Sequence changes in a nanobody against a pyridoxamine 5'-phosphate oxidase domain protein

The target was a pyridoxamine 5'-phosphate oxidase N-terminal domain-containing protein.

Target sequence: MATDPRNPSDSYLSFWREYHMCTLTTPRPNGTPHVVAVGVTYDPEGGYARVITNKHSRKVANVLAAGPDGARVAVCQVDRRRWATLEGVAHIRTEAEAVADAVARYAERYGRTPAENPDRVVIEIALTRAMGRA

Starting nanobody, numbered sequentially along the chain: EVQLVESGGGLVQPGRSLTLSCAASGFTISDNVMTWYRQAPGKQRELVAFIFLGMPDYADSVKGRFTISRDNAKNSIYLQMNSLRPEDTALYYCAARRLRRSPSSRSVSYWGQGTQVTVSS

A model of the two together, with the target as the first chain:
Amino acid sequence: MATDPRNPSDSYLSFWREYHMCTLTTPRPNGTPHVVAVGVTYDPEGGYARVITNKHSRKVANVLAAGPDGARVAVCQVDRRRWATLEGVAHIRTEAEAVADAVARYAERYGRTPAENPDRVVIEIALTRAMGRA
Amino acid sequence: EVQLVESGGGLVQPGRSLTLSCAASGFTISDNVMTWYRQAPGKQRELVAFIFLGMPDYADSVKGRFTISRDNAKNSIYLQMNSLRPEDTALYYCAARRLRRSPSSRSVSYWGQGTQVTVSS
């Protein structure tokens, strides 16, 4: 069932705060899906989801290749019968403040701070749709 | 004033090579996504290759044959095109895009005029 990503139910939000690895789907330049395991943080107040990653990754290249309007992407997590998908438009953020904020959010969700990495960037997803059963 | 000026196009036989250049002025290329696009008559413009923070990427159709490179001192990018095929015939454009720096800002894109590459017997 689709919901407003800026106004999730308490149970939906709680599911996104629990420790779950997620998938990220990005479009390859030829339109085929690329799907990999990622950590995700969900910010309903701002209307974003964030994935921290290395600038060298295929998922970053896929988002850049989509052009200035951004890439249509989805993130998903599953725990038995519970599942949640967030959809939106992704852009790459490289500035230090955006990376630091995304790292802090990651540390809060996953219980560890990633090592410093000068190549770290953020896939920032402006959310358009929330779906799932949590 | 921002300018991107492509050069190096021409008529070549199949199997031969060309090097395209794109010289940028009015901005520093190192902070931009620098891209080569091409457009054949009657077809949509397609991405050929890009380079961002020293990382290149390529369309499947040119992978292994084309190489994008960057020379920050000359504020230029290049496209080395080897093993050219008739299907590579197109007008080749250089483009620059600065990534947006906040949710409220926009990417800014600049385009060159293009340089023609014709691969024919």

All structures were computed, and the effect of each mutation was inferred from the predicted interface rather than measured.

1. Pro103Gln replaced a proline in the binder's CDR3 loop that rested against target Tyr48. The predicted effect was negative, so the starting sequence remained the working design. No reliable binding arrangement emerged, but a long polar side chain may have suited the aromatic ring less well than compact proline.

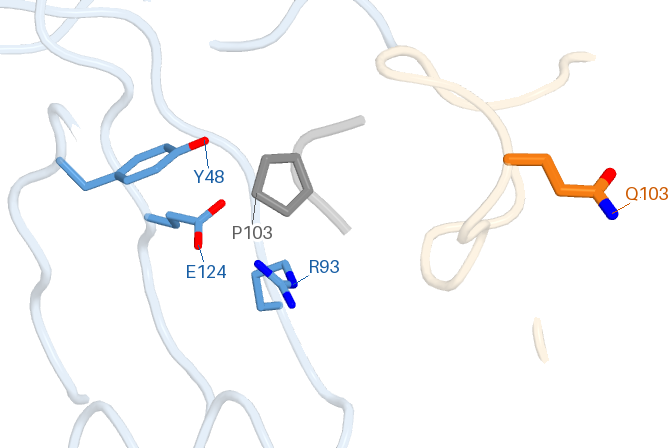
Pro103Gln overlaid on the earlier pose near target Tyr48, Arg93 and Glu124, with the old side chain gray, the new one orange and target residues blue. Only one of the repeated predictions is pictured each time, with dashes for its possible hydrogen bonds; the text counts only contacts that most of the models share.

2. Arg97Asn shortened a CDR3 residue that hydrogen-bonded to the backbone of target Leu64 and Gly67 and lay against Gly67 and Pro68. Predicted affinity fell, and arginine was retained. The variant could not be placed with confidence. Asparagine can donate hydrogen bonds, but was probably too short to reach this backbone.

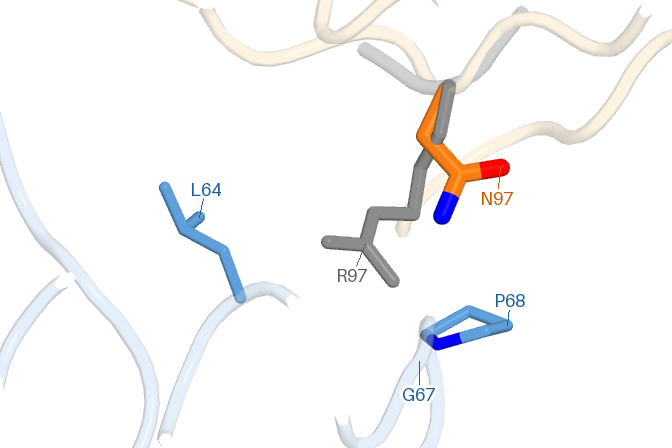
Arg97Asn superimposed on the earlier pose beside target Leu64, Gly67 and Pro68.

3. Arg101Trp altered a CDR3 residue whose backbone hydrogen-bonded to target Arg93. The result was a predicted loss, and the mutation was dropped. Its binding geometry was uncertain. Since the original bond did not involve the arginine side chain, that contact alone did not explain the loss.

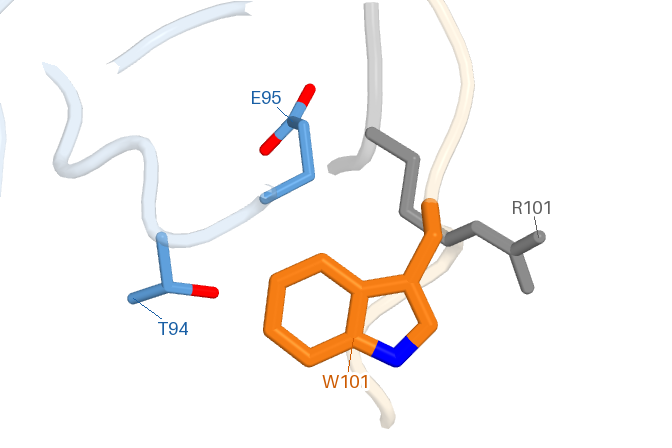
Arg101Trp laid onto the earlier pose near target Thr94 and Glu95.

4. Met55Ile exchanged a CDR2 methionine that touched target His56 for a branched hydrophobic residue. Predicted affinity rose, and this became the working design. Ile55 contacted both Lys55 and His56 of the target, although binder Arg97 lost its hydrogen bond to target Gly67. The less flexible isoleucine probably fitted this target loop more snugly.

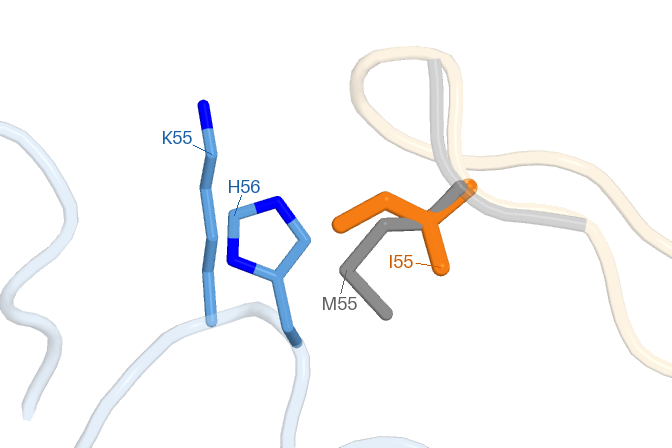
Met55Ile beside target Lys55 and His56.

5. Val33Trp enlarged a CDR1 residue that only grazed target Leu64. The mutation was predicted to destabilize the complex severely and was set aside. No dependable pose was obtained. Valine's light contact need not have meant spare room, and tryptophan may have crowded the target helix.

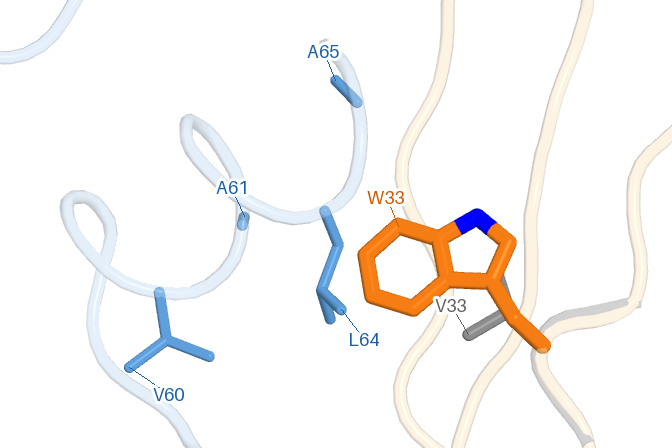
Val33Trp overlaid on the earlier pose near target Val60, Ala61, Leu64 and Ala65.

6. Arg97Leu removed the CDR3 arginine that still bonded to the backbone of target Leu64 and touched Gly67 and Pro68. A large predicted loss followed, leaving the working design unchanged. The new contacts could not be assigned, but leucine's side chain cannot donate a hydrogen bond, which plausibly contributed.

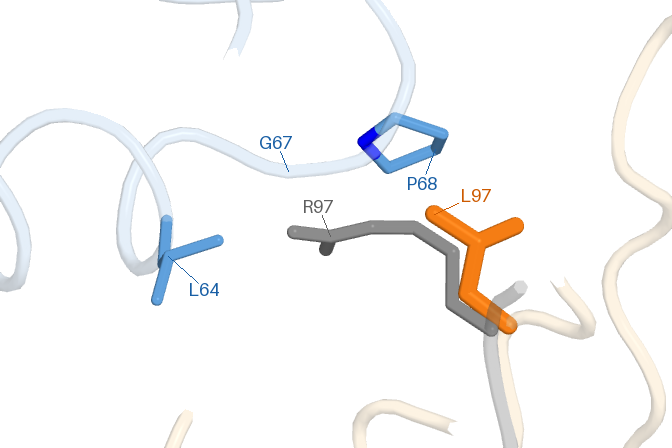
Arg97Leu laid onto the earlier pose beside target Leu64, Gly67 and Pro68.

7. Phe50Leu replaced a CDR2 ring that covered Ala61, Leu64 and Ala65 on the target helix. The predicted effect was negative, and phenylalanine stayed. Leu50 kept the latter two contacts but missed target Ala61, suggesting that this nonpolar patch favored a broader side chain. Elsewhere, binder Arg100 traded its salt bridge with target Glu124 for a hydrogen bond to His91.

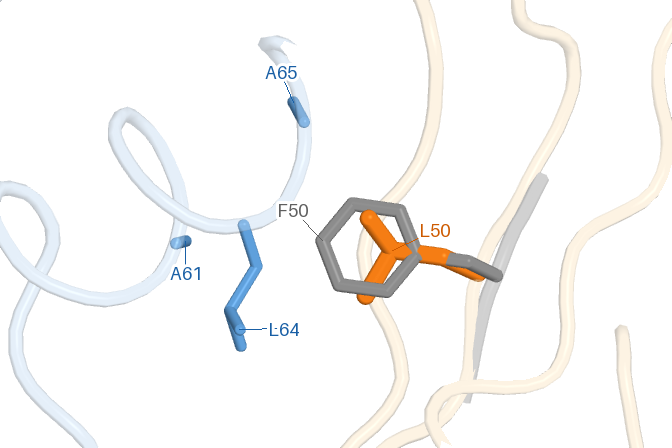
Phe50Leu against target Ala61, Leu64 and Ala65.

8. Ile55Asp put a negative charge where the CDR2 isoleucine met target Lys55 and His56. Predicted affinity fell sharply, so isoleucine was kept. The binder's placement became uncertain. Despite the nearby lysine, aspartate probably sacrificed nonpolar contact and was costly to remove from water.

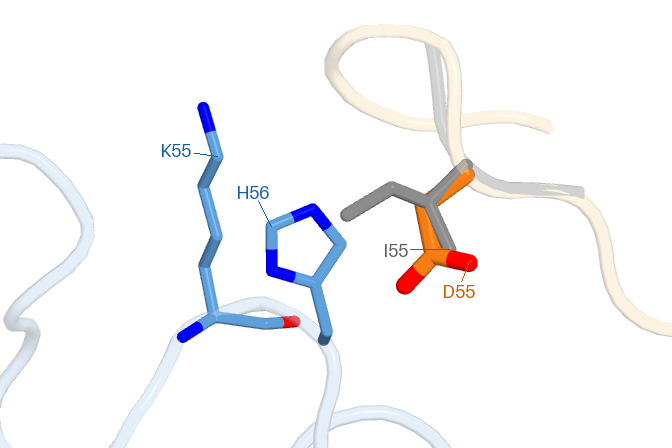
Ile55Asp superimposed on the earlier pose near target Lys55 and His56.

9. Arg100Tyr changed a CDR3 residue that leaned on target His91 and formed a salt bridge with Glu124. The predicted effect was strongly negative, and the design was discarded. No trustworthy arrangement was found. Neutral tyrosine could not supply the positive charge that may have suited this region near the glutamate.

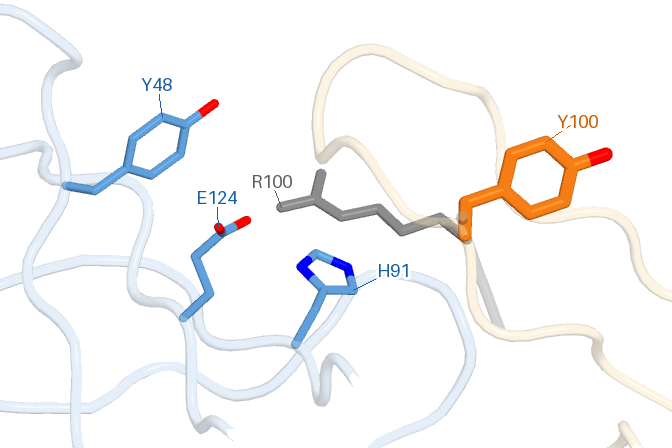
Arg100Tyr near target Tyr48, His91 and Glu124.

10. Arg97Tyr introduced an aromatic ring where the CDR3 arginine bonded to the backbone of target Leu64 and touched Gly67 and Pro68. This was predicted to stabilize the complex and joined Met55Ile in the working design. Tyr97 preserved those contacts, though binder Arg100 lost its salt bridge with target Glu124. Unlike asparagine or leucine, tyrosine combined reach with a hydrogen-bond donor, and its rigid ring may have sat against the glycine and proline better than arginine did.

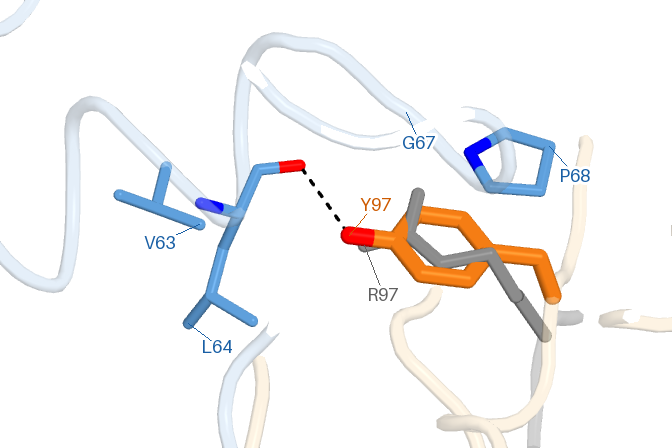
Arg97Tyr beside target Val63, Leu64, Gly67 and Pro68.

11. Leu53Gln placed a polar amide at a CDR2 position that by then only brushed target Lys55. The predicted loss was large, and leucine was retained. The variant had no well-defined pose. So faint an original contact did not explain the result, although leucine may have helped shape the binder's loop.

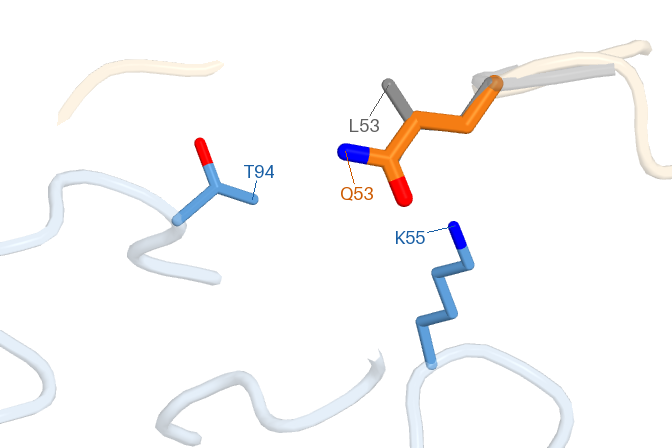
Leu53Gln overlaid on the earlier pose near target Lys55 and Thr94.

12. Arg101Tyr replaced the CDR3 arginine whose backbone bonded to target Arg93. Predicted affinity fell steeply, and the working design stood. The backbone bond survived, so the contacts offered no explanation. With tryptophan also unfavorable here, arginine's flexibility or its charge near target Glu95 may have mattered.

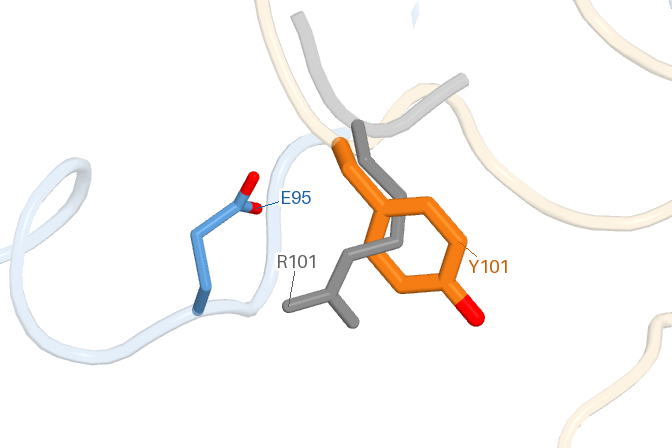
Arg101Tyr near target Glu95.

13. Ile55Gln substituted a neutral polar residue for the CDR2 isoleucine lying against target Lys55 and His56. It was predicted to destabilize the complex greatly and was not carried forward. Its contacts remained uncertain. Taken with the aspartate result, this suggested a need for hydrophobic character, beyond simply avoiding negative charge.

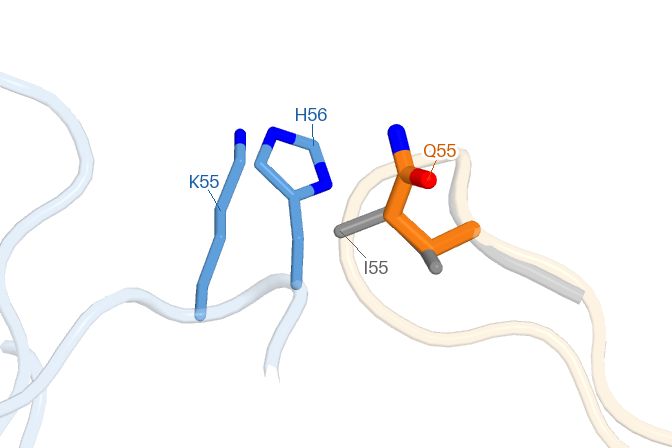
Ile55Gln beside target Lys55 and His56.

14. Leu99Met changed a CDR3 residue in contact with target Ile92. The outcome was a large predicted loss, so leucine stayed. Met99 touched both Ile92 and Leu64 of the target, and the contacts therefore did not account for the decline. Leucine's branched shape may have fitted better than a more mobile chain.

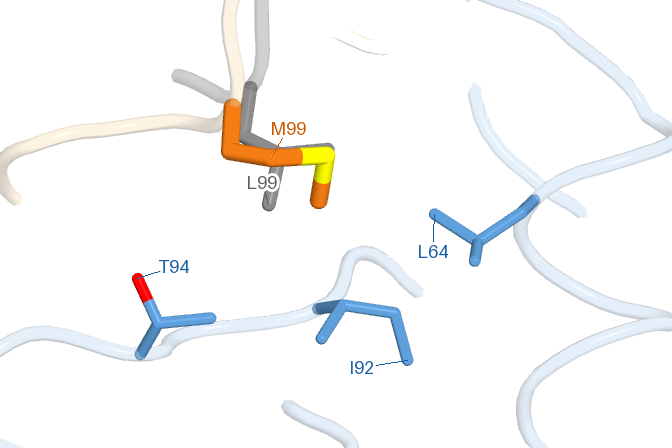
Leu99Met among target Leu64, Ile92 and Thr94.

15. Asp57Met replaced the CDR2 aspartate that formed a salt bridge with target Arg58. Predicted affinity fell, and the mutation was dropped. Met57 touched target Pro29 instead, while binder Leu53 settled against target Lys55. These added contacts apparently did not make up for the missing charge pair.

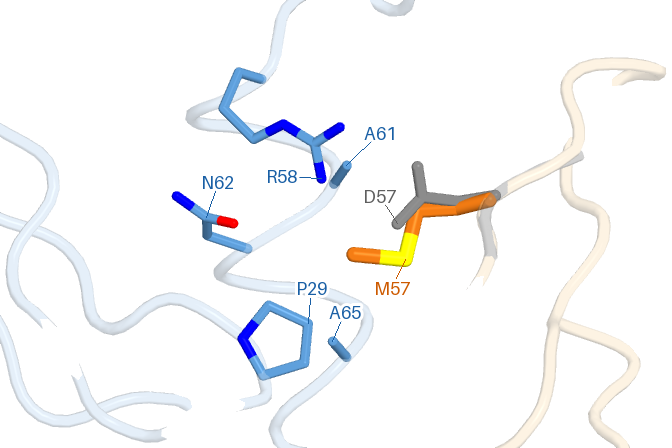
Asp57Met near target Pro29, Arg58, Ala61, Asn62 and Ala65.

16. Pro103Ala trimmed the CDR3 proline resting on target Tyr48. The predicted effect was roughly neutral, and the working design kept proline. Ala103 maintained the contact, although binder Arg101 lost its backbone bond to target Arg93. Set beside the glutamine result, this suggested that a small nonpolar side chain was sufficient.

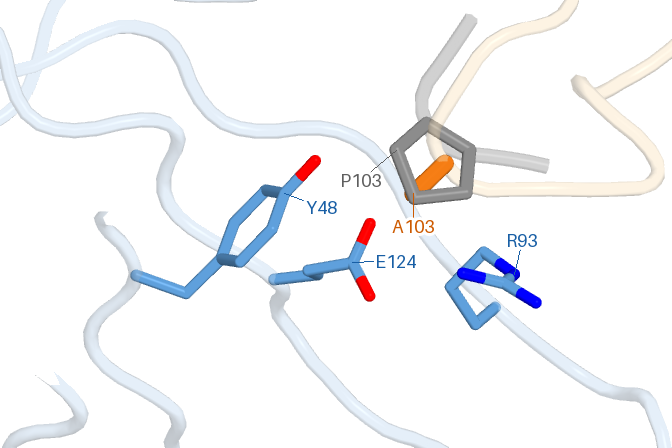
Pro103Ala near target Tyr48, Arg93 and Glu124.

17. Phe52Trp enlarged a CDR2 ring that lay against target Leu64 and Thr94. It brought a predicted gain and entered the working design. Trp52 kept both contacts and also reached target Lys55, Val60 and Ile92, probably filling the space between helix and strand more completely. Binder Lys63 also no longer sat close to target Arg58, which may have eased repulsion between their positive charges.

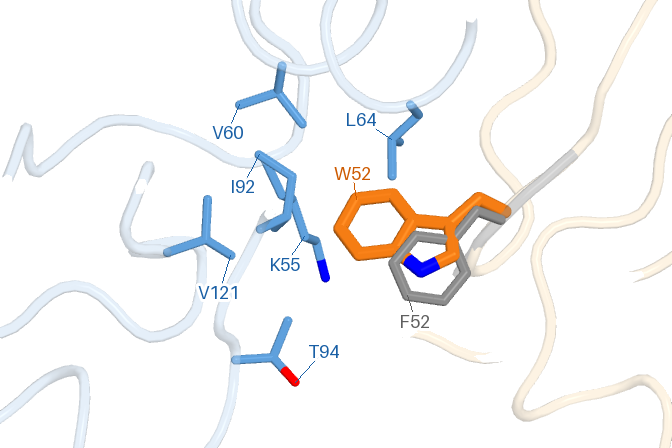
Phe52Trp among target Lys55, Val60, Leu64, Ile92, Thr94 and Val121.

The best design of the series carried Phe52Trp, Met55Ile and Arg97Tyr. Its interface was modelled with confidence, and its predicted gain over the starting nanobody was large.

Final sequence: EVQLVESGGGLVQPGRSLTLSCAASGFTISDNVMTWYRQAPGKQRELVAFIWLGIPDYADSVKGRFTISRDNAKNSIYLQMNSLRPEDTALYYCAAYRLRRSPSSRSVSYWGQGTQVTVSS

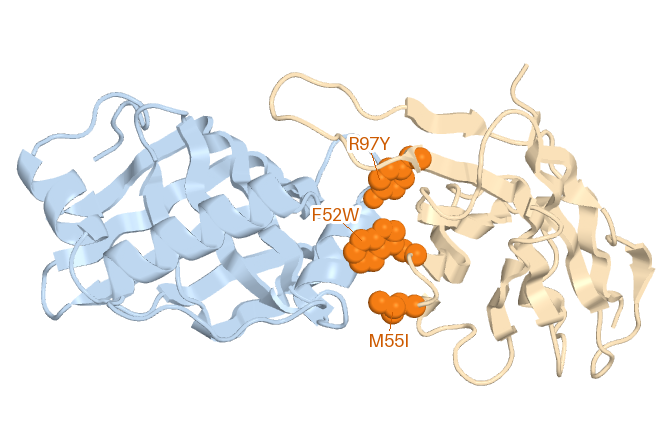
The final complex, with the target pale blue, the binder pale orange and side chains that differ from the start as orange spheres.

The predictions favored broad nonpolar coverage of the target helix around Leu64 and the neighboring strand at Ile92. On the binder, this meant phenylalanine at 50, tryptophan at 52 and leucine at 99, with framework Leu47 also touching target Ala65. Binder positions 53 and 55 favored branched hydrophobic side chains near the target's Lys55 and His56 loop. Position 97 did best with tyrosine, which could both reach the target's Leu64 backbone with a hydrogen bond and cover Gly67 and Pro68.

Around this core, the predictions favored binder aspartate at 57 opposite target Arg58, arginines at 100 and 101 along the target strand bearing His91 and Arg93, and compact proline or alanine at 103. They disfavored polar replacements at binder positions 53, 55 and 103, tryptophan at 33, short side chains at 97, and the aromatic replacements tried at 100 and 101. Extra contacts alone did not ensure a predicted gain, as methionine at 99 showed.